# Minibinder mutations against a Bacteroidales protein

The target is a DNA-directed RNA polymerase subunit alpha C-terminal domain-containing protein from Bacteroidales.

Target sequence: MAKLFSASIVDFDVPMRIAIPLDNAGIRRIGDLVSLTRKELLQVQRLGEKSVDEIERILDRFGLSLGMSMQ

Starting binder sequence: NNVPDEELTPEERQERAFNDAVKESMRVARDRYRMVRGSGVRRAVMRELVRKHKRLAKQYFREVSEEAADELYEGFAKELDKRVAAIM

The two are predicted to dock like this:
């Protein structure tokens, strides 16, 4: 669990088209990403509905989602 | 930086893609270089990182322009090799 959340977004096979805007916003680890809601993620520049849909699909492959509670 | 792709010419989109890929790859490379100790282990880690980022960049360039992707990739691979060698 904790090891998964510390993984870099690039290590999660996120396409560069998505990884670059996330890095510009300071979102670099999976834990950073899953702590954001969909609504918050849509505020990131150069990310739109289709990119966020793809992020959700990528996370779903690993049993993760946006807006996860970090305990 | 925030200019939408539809406002760019095809050549400008290709140039942005190349520069973005180099910047992102080098950000990761510099971070990884600082975190890993031992010259043998560091060399192996950086080699794997370079290989992975070449693969990711090839996918990205194909998304940007199927026709230009091979040329963009060849330039990227040379540039990444050069820049990673410079920090090693």
């Amino acid at each position: 669990m904790a090891k998964l959340f510390s993984a870099s977004i690039v290590d999660f096979d996120v396409p560069m088209r998505i990884a670059i805007p996330l890095d510009n916003a300071g979102i670099r680890r999976i834990g950073d990403l899953v702590s954001l809601t969909r609504k918050e993620l849509l505020q990131v520049q150069r990310l739109g509905e289709k990119s966020v849909d793809e992020i959700e699909r990528i996370l779903d492959r690993f049993g993760l989602s946006l807006g996860m509670s970090m305990q | 930086n925030n200019v939408p792709d539809e406002e760019l010419t095809p050549e400008e989109r290709q140039e942005r893609a190349f520069n973005d890929a180099v910047k992102e790859s080098m950000r990761v490379a510099r971070d990884r270089y600082r975190m890993v100790r031992g010259s043998g282990v560091r060399r192996a880690v950086m080699r794997e990182l370079v290989r992975k980022h070449k693969r990711l960049a090839k996918q990205y360039f194909r998304e940007v322009s199927e026709e230009a992707a091979d040329e963009l990739y060849e330039g990227f691979a040379k540039e990444l090799d050069k820049r990673v060698a410079a920090i090693m």

All structures and effects on binding described here come from computation rather than experiment.

## Helix positions around target M16, R17 and I20

The first candidate carries D20A in binder helix 1, where the aspartate rests against target I20 and forms a salt bridge with target R46. The modelled interaction gets weaker, so the starting design remains the incumbent. The candidate cannot be placed reliably on the target; alanine may be too small and nonpolar for this site.

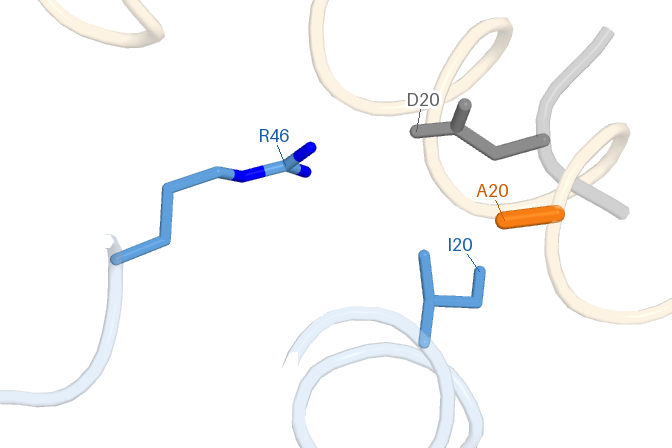
D20A near target I20 and R46, overlaid on the incumbent's pose, with the old side chain gray, the new one orange and target residues blue. These views use one predicted model apiece and draw its polar contacts as dashes; only those that persist from model to model count as bonds in the text.

K23Y in helix 1 and R55K in helix 2 replace residues that only graze target N24 and D13, respectively. Together they weaken the predicted interaction and are dropped. No dependable binding geometry emerges, and such faint original contacts do not explain why.

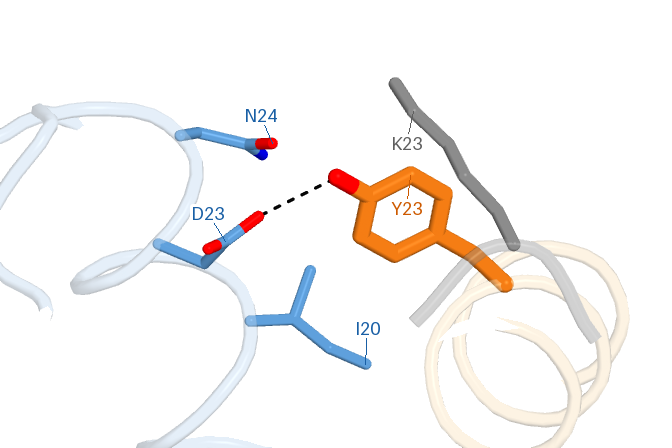
K23Y with target I20, D23 and N24.

The next candidate combines A21S with Y60M. Binder A21, in helix 1, lies just within reach of target M16 and I20, while Y60, in helix 2, lies against target M16, R17 and I20. The modelled interaction is weaker, and the binder's placement becomes uncertain. Losing the broad aromatic ring may matter, but the serine could also contribute.

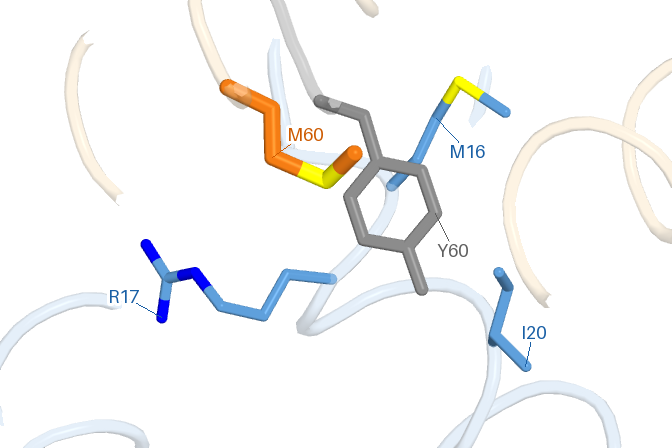
Y60M with target M16, R17 and I20.

Y60D changes that same tyrosine alone. The computed interaction weakens, again without a trustworthy pose. Although aspartate could in principle pair with target R17, it is probably too short and polar to cover the nonpolar M16 and I20.

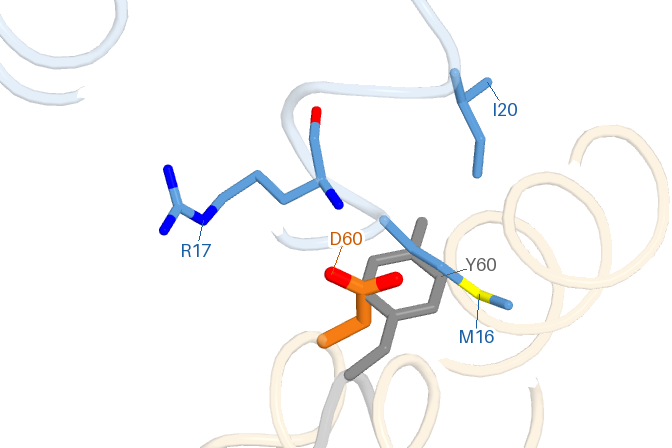
Y60D overlaid on the incumbent's pose, near target M16, R17 and I20.

A21K lengthens the binder alanine at the margin of target M16 and I20. The result is a weaker modelled interaction with no well-defined arrangement. A long, charged side chain plausibly crowds this nonpolar surface.

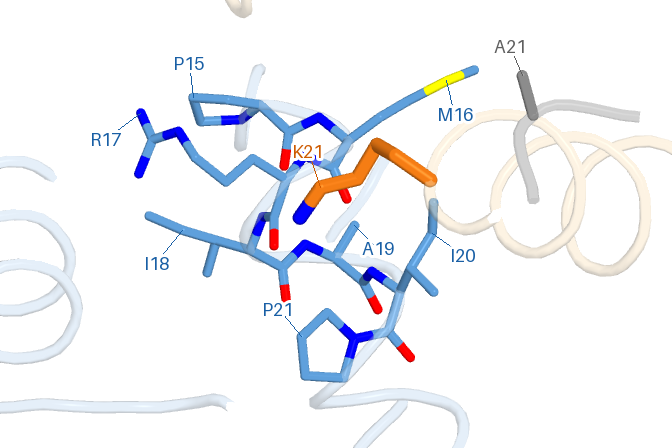
A21K overlaid on the incumbent's pose, beside the target stretch from P15 to P21.

Y60S and E63K together replace the ring over target M16, R17 and I20 and the helix 2 glutamate that forms a salt bridge with R17. The predicted interaction gets weaker, and the complex is poorly determined. Either reduced nonpolar coverage or a positive charge near R17 could be responsible.

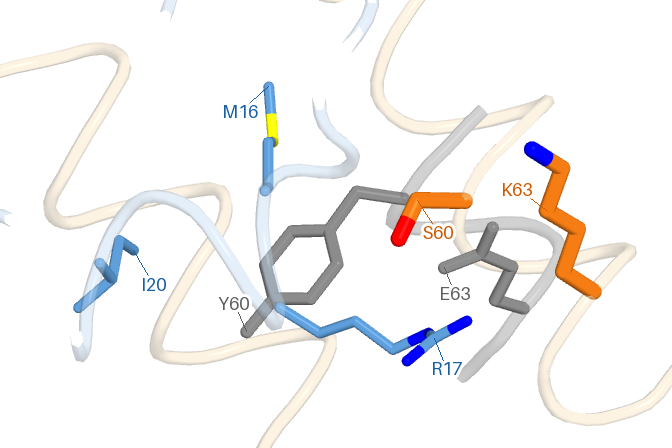
Y60S and E63K with target M16, R17 and I20.

## Charged contacts and their neighbours

E63R reverses the charge of the binder's partner for target R17 while leaving Y60 intact. Here too the modelled interaction weakens. The placement is unreliable, but exchanging an attractive pair for two neighbouring arginines is a likely cause.

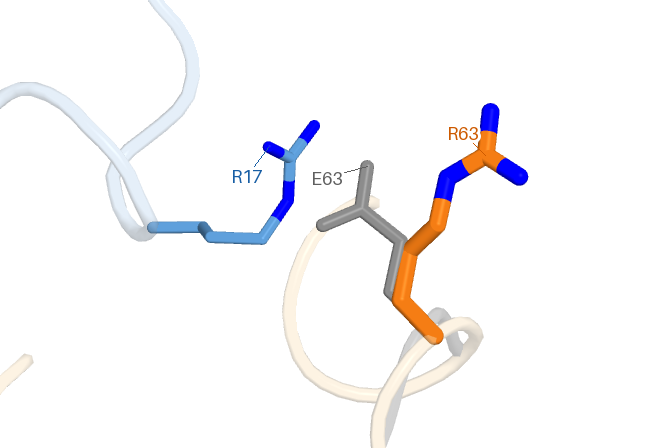
E63R overlaid on the incumbent's pose, near target R17.

Another candidate pairs R27K with H53D. Binder R27, in helix 1, contacts target D23 and forms a salt bridge with it, close to the positive target R28; H53, in helix 2, skims target V10 and M16. The computed interaction is weaker, with no credible pose. Lysine may substitute poorly for arginine, or aspartate may be unsuited to nonpolar neighbours.

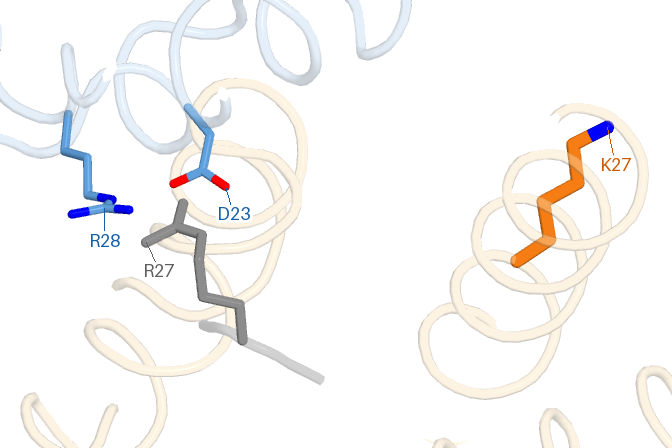
R27K overlaid on the incumbent's pose, with target D23 and R28.

D20Y and K52E alter opposite helices. Binder D20 contacts target I20 and R46, while K52 forms a hydrogen bond to the backbone of target V10 and a salt bridge with D11. The pair weakens the modelled interaction and leaves the binding geometry unresolved. Tyrosine may be too bulky, and glutamate may repel target D11, but the effects cannot be separated.

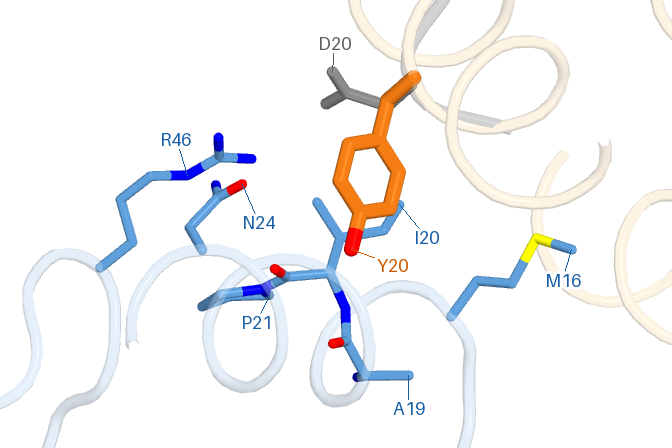
D20Y overlaid on the incumbent's pose, among target M16, A19, I20, P21, N24 and R46.

R16W and S25W put tryptophans into helix 1, replacing an arginine near the like-charged target R46 and a serine in marginal contact with target M16. The predicted interaction gets weaker, and the starting design is still the incumbent. No convincing complex emerges; the added bulk may outweigh any relief of repulsion.

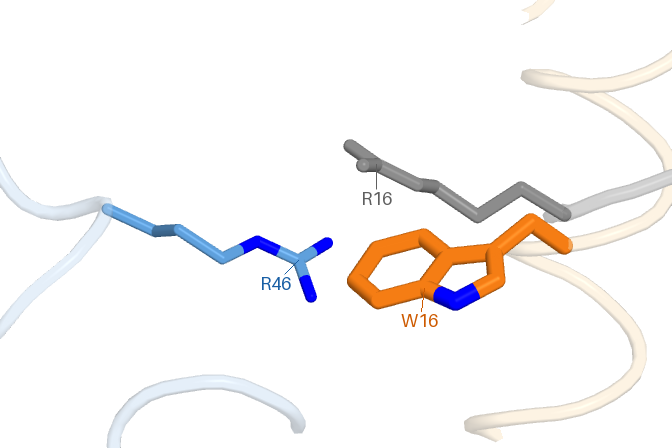
R16W overlaid on the incumbent's pose, near target R46.

N2D is combined with K52R. Binder N2, in the N-terminal loop, touches target Q45 and forms a hydrogen bond with it, while K52 engages the target's V10 backbone and D11. The modelled interaction gets stronger, and this candidate becomes the incumbent. D2 still touches Q45, without the hydrogen bond, and R52 trades the lysine's contacts for a salt bridge with target D13. Binder R55 also pairs with D13, and H53 settles against target V10. Better engagement of this acidic region may help, though neither mutation can take sole credit.

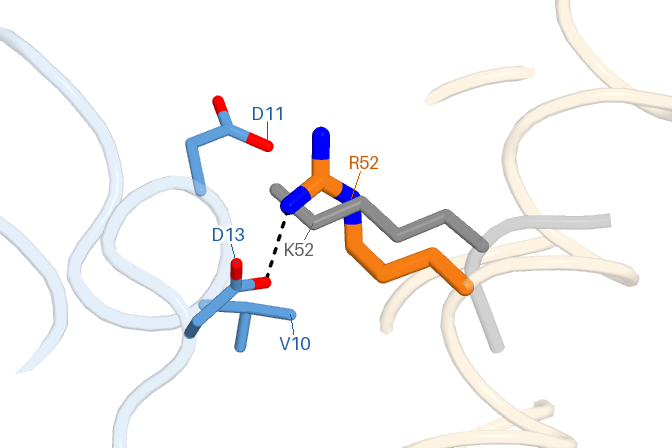
K52R with target V10, D11 and D13.

## The surface from target V10 to D23

E24Y replaces a helix 1 glutamate that lies against target I20 and D23, close to the latter's negative charge. The modelled interaction becomes much stronger, and the mutation joins the incumbent. Y24 spreads across target M16, A19, I20 and D23, although binder H53 loses its hold on target V10. The ring probably helps both by covering nonpolar surface and by removing repulsion with D23.

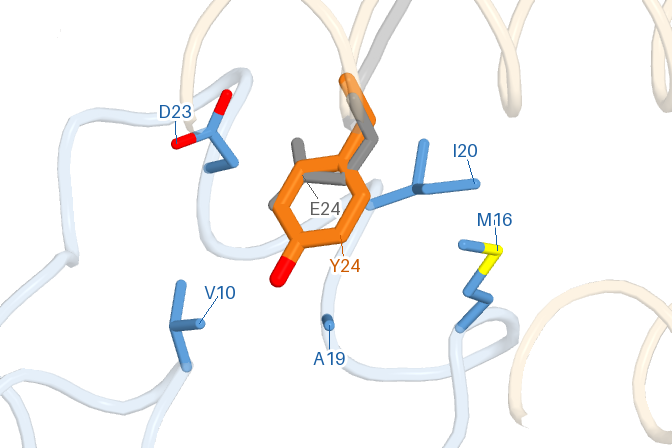
E24Y with target V10, M16, A19, I20 and D23.

R52K restores the original lysine at a position where the incumbent's arginine now touches target V10 and pairs with both D11 and D13. The predicted interaction is essentially unchanged, so R52 stays. Lysine keeps the D13 salt bridge and forms a hydrogen bond to the V10 backbone. In this background, positive charge seems to matter more than which residue supplies it.

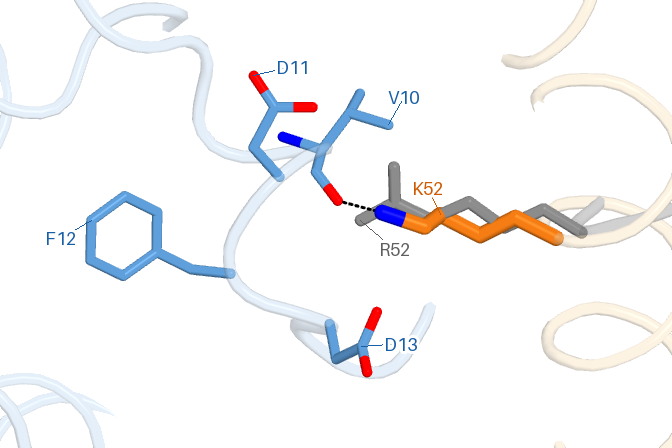
R52K with target V10, D11, F12 and D13.

H53L replaces the binder histidine, which at this stage rests against target M16. The computed interaction strengthens, and L53 is carried forward. The leucine itself only brushes target V10 and M16, but binder L49 now meets V10 and binder L56 meets target D13, while R52 loses its salt bridge with D11. The benefit may be indirect, with leucine letting helix 2 sit more snugly.

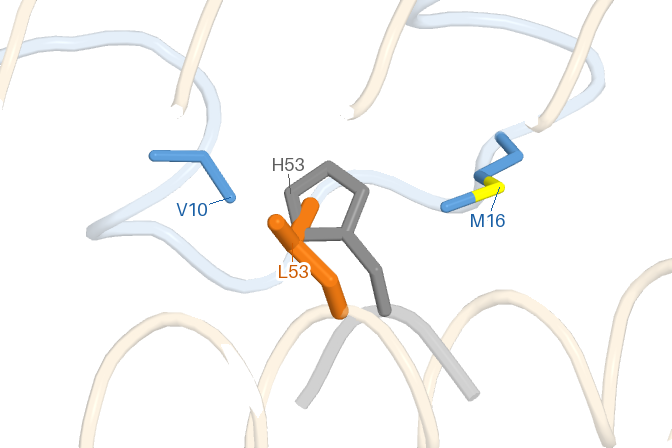
H53L with target V10 and M16.

## Lightly contacting positions and the R46 edge

D2M and K23A change binder residues with only glancing contacts, D2 with target Q45 and R46, and K23 with target N24. The modelled interaction stays about the same, and neither mutation is kept. M2 lies against Q45, whereas A23 has no consistent partner. Both positions appear peripheral, unless their effects cancel.

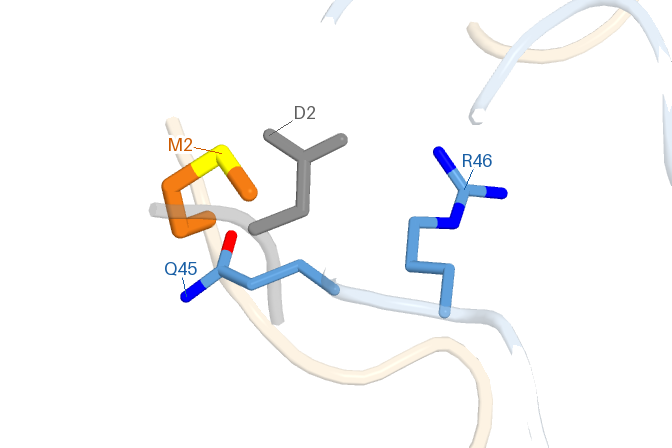
D2M with target Q45 and R46.

L53D places an acid at the binder position bordering target V10 and M16. The predicted interaction gets weaker, so the incumbent retains leucine. D53 contacts M16, binder D2 touches target Q45 and R52 gains a hydrogen bond to the V10 backbone, but the L49 contact with V10 and the L56 contact with D13 disappear. Charge beside nonpolar residues probably disturbs the helix's fit, consistent with the earlier candidate containing H53D.

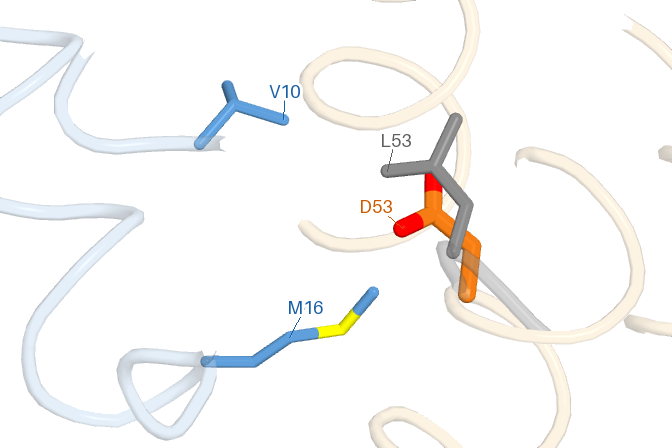
L53D with target V10 and M16.

D20N removes the charge from the binder aspartate that touches target I20 and pairs with R46. The modelled interaction holds about level, and D20 is retained. Asparagine keeps the I20 contact without the salt bridge, so that bridge appears dispensable here. Size and polarity may matter more than charge, although alanine and tyrosine were tested only in the starting background.

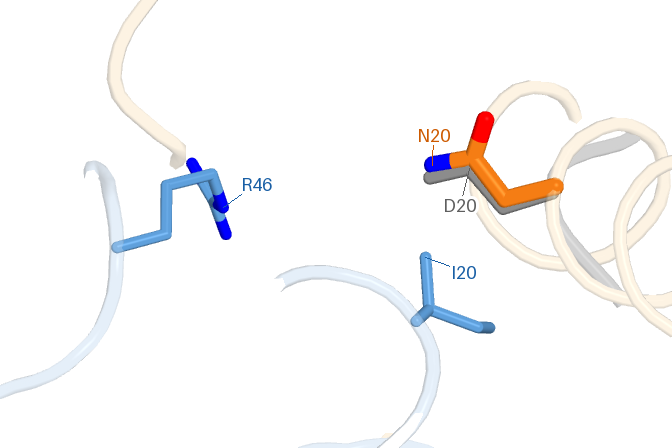
D20N with target I20 and R46.

## The interface as a whole

The best design carries N2D, E24Y, K52R and H53L. Its modelled interaction is much stronger than that of the starting design, and its interface is predicted with confidence.

Final binder sequence: NDVPDEELTPEERQERAFNDAVKYSMRVARDRYRMVRGSGVRRAVMRELVRRLKRLAKQYFREVSEEAADELYEGFAKELDKRVAAIM

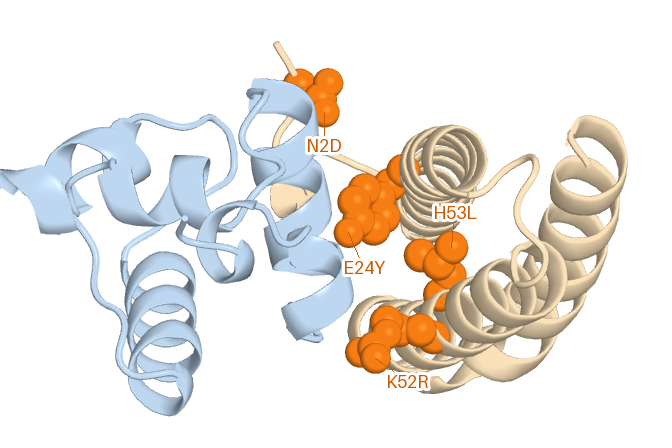
The final complex, with the target pale blue, the binder pale orange and side chains that differ from the start shown as orange spheres.

The predictions favor aromatic and nonpolar coverage of the target surface formed by M16, A19 and I20. Tyrosine at binder position 24 gives the largest predicted gain, and every candidate lacking Y60 fares worse. Binder L56 and A57 add contact with M16, while V28 and L49 cover target V10. At neighbouring position 53, leucine is preferred to histidine or aspartate.

Around this patch, the predictions favor complementary charges: binder E63 opposite target R17, arginine or lysine at 52 together with R55 near target D13, and R27 opposite target D23. Binder R32 also pairs with target D11, but its importance is untested. Position 20 accepts aspartate or asparagine, and position 2 appears tolerant.

The models argue against acids at binder positions 24, 53 and 60, positive charge at 63, lysine at 21 and alanine at 20. Bulky aromatics at 16, 20, 23 and 25, and glutamate at 52, also warrant caution, although each was tested only alongside another mutation.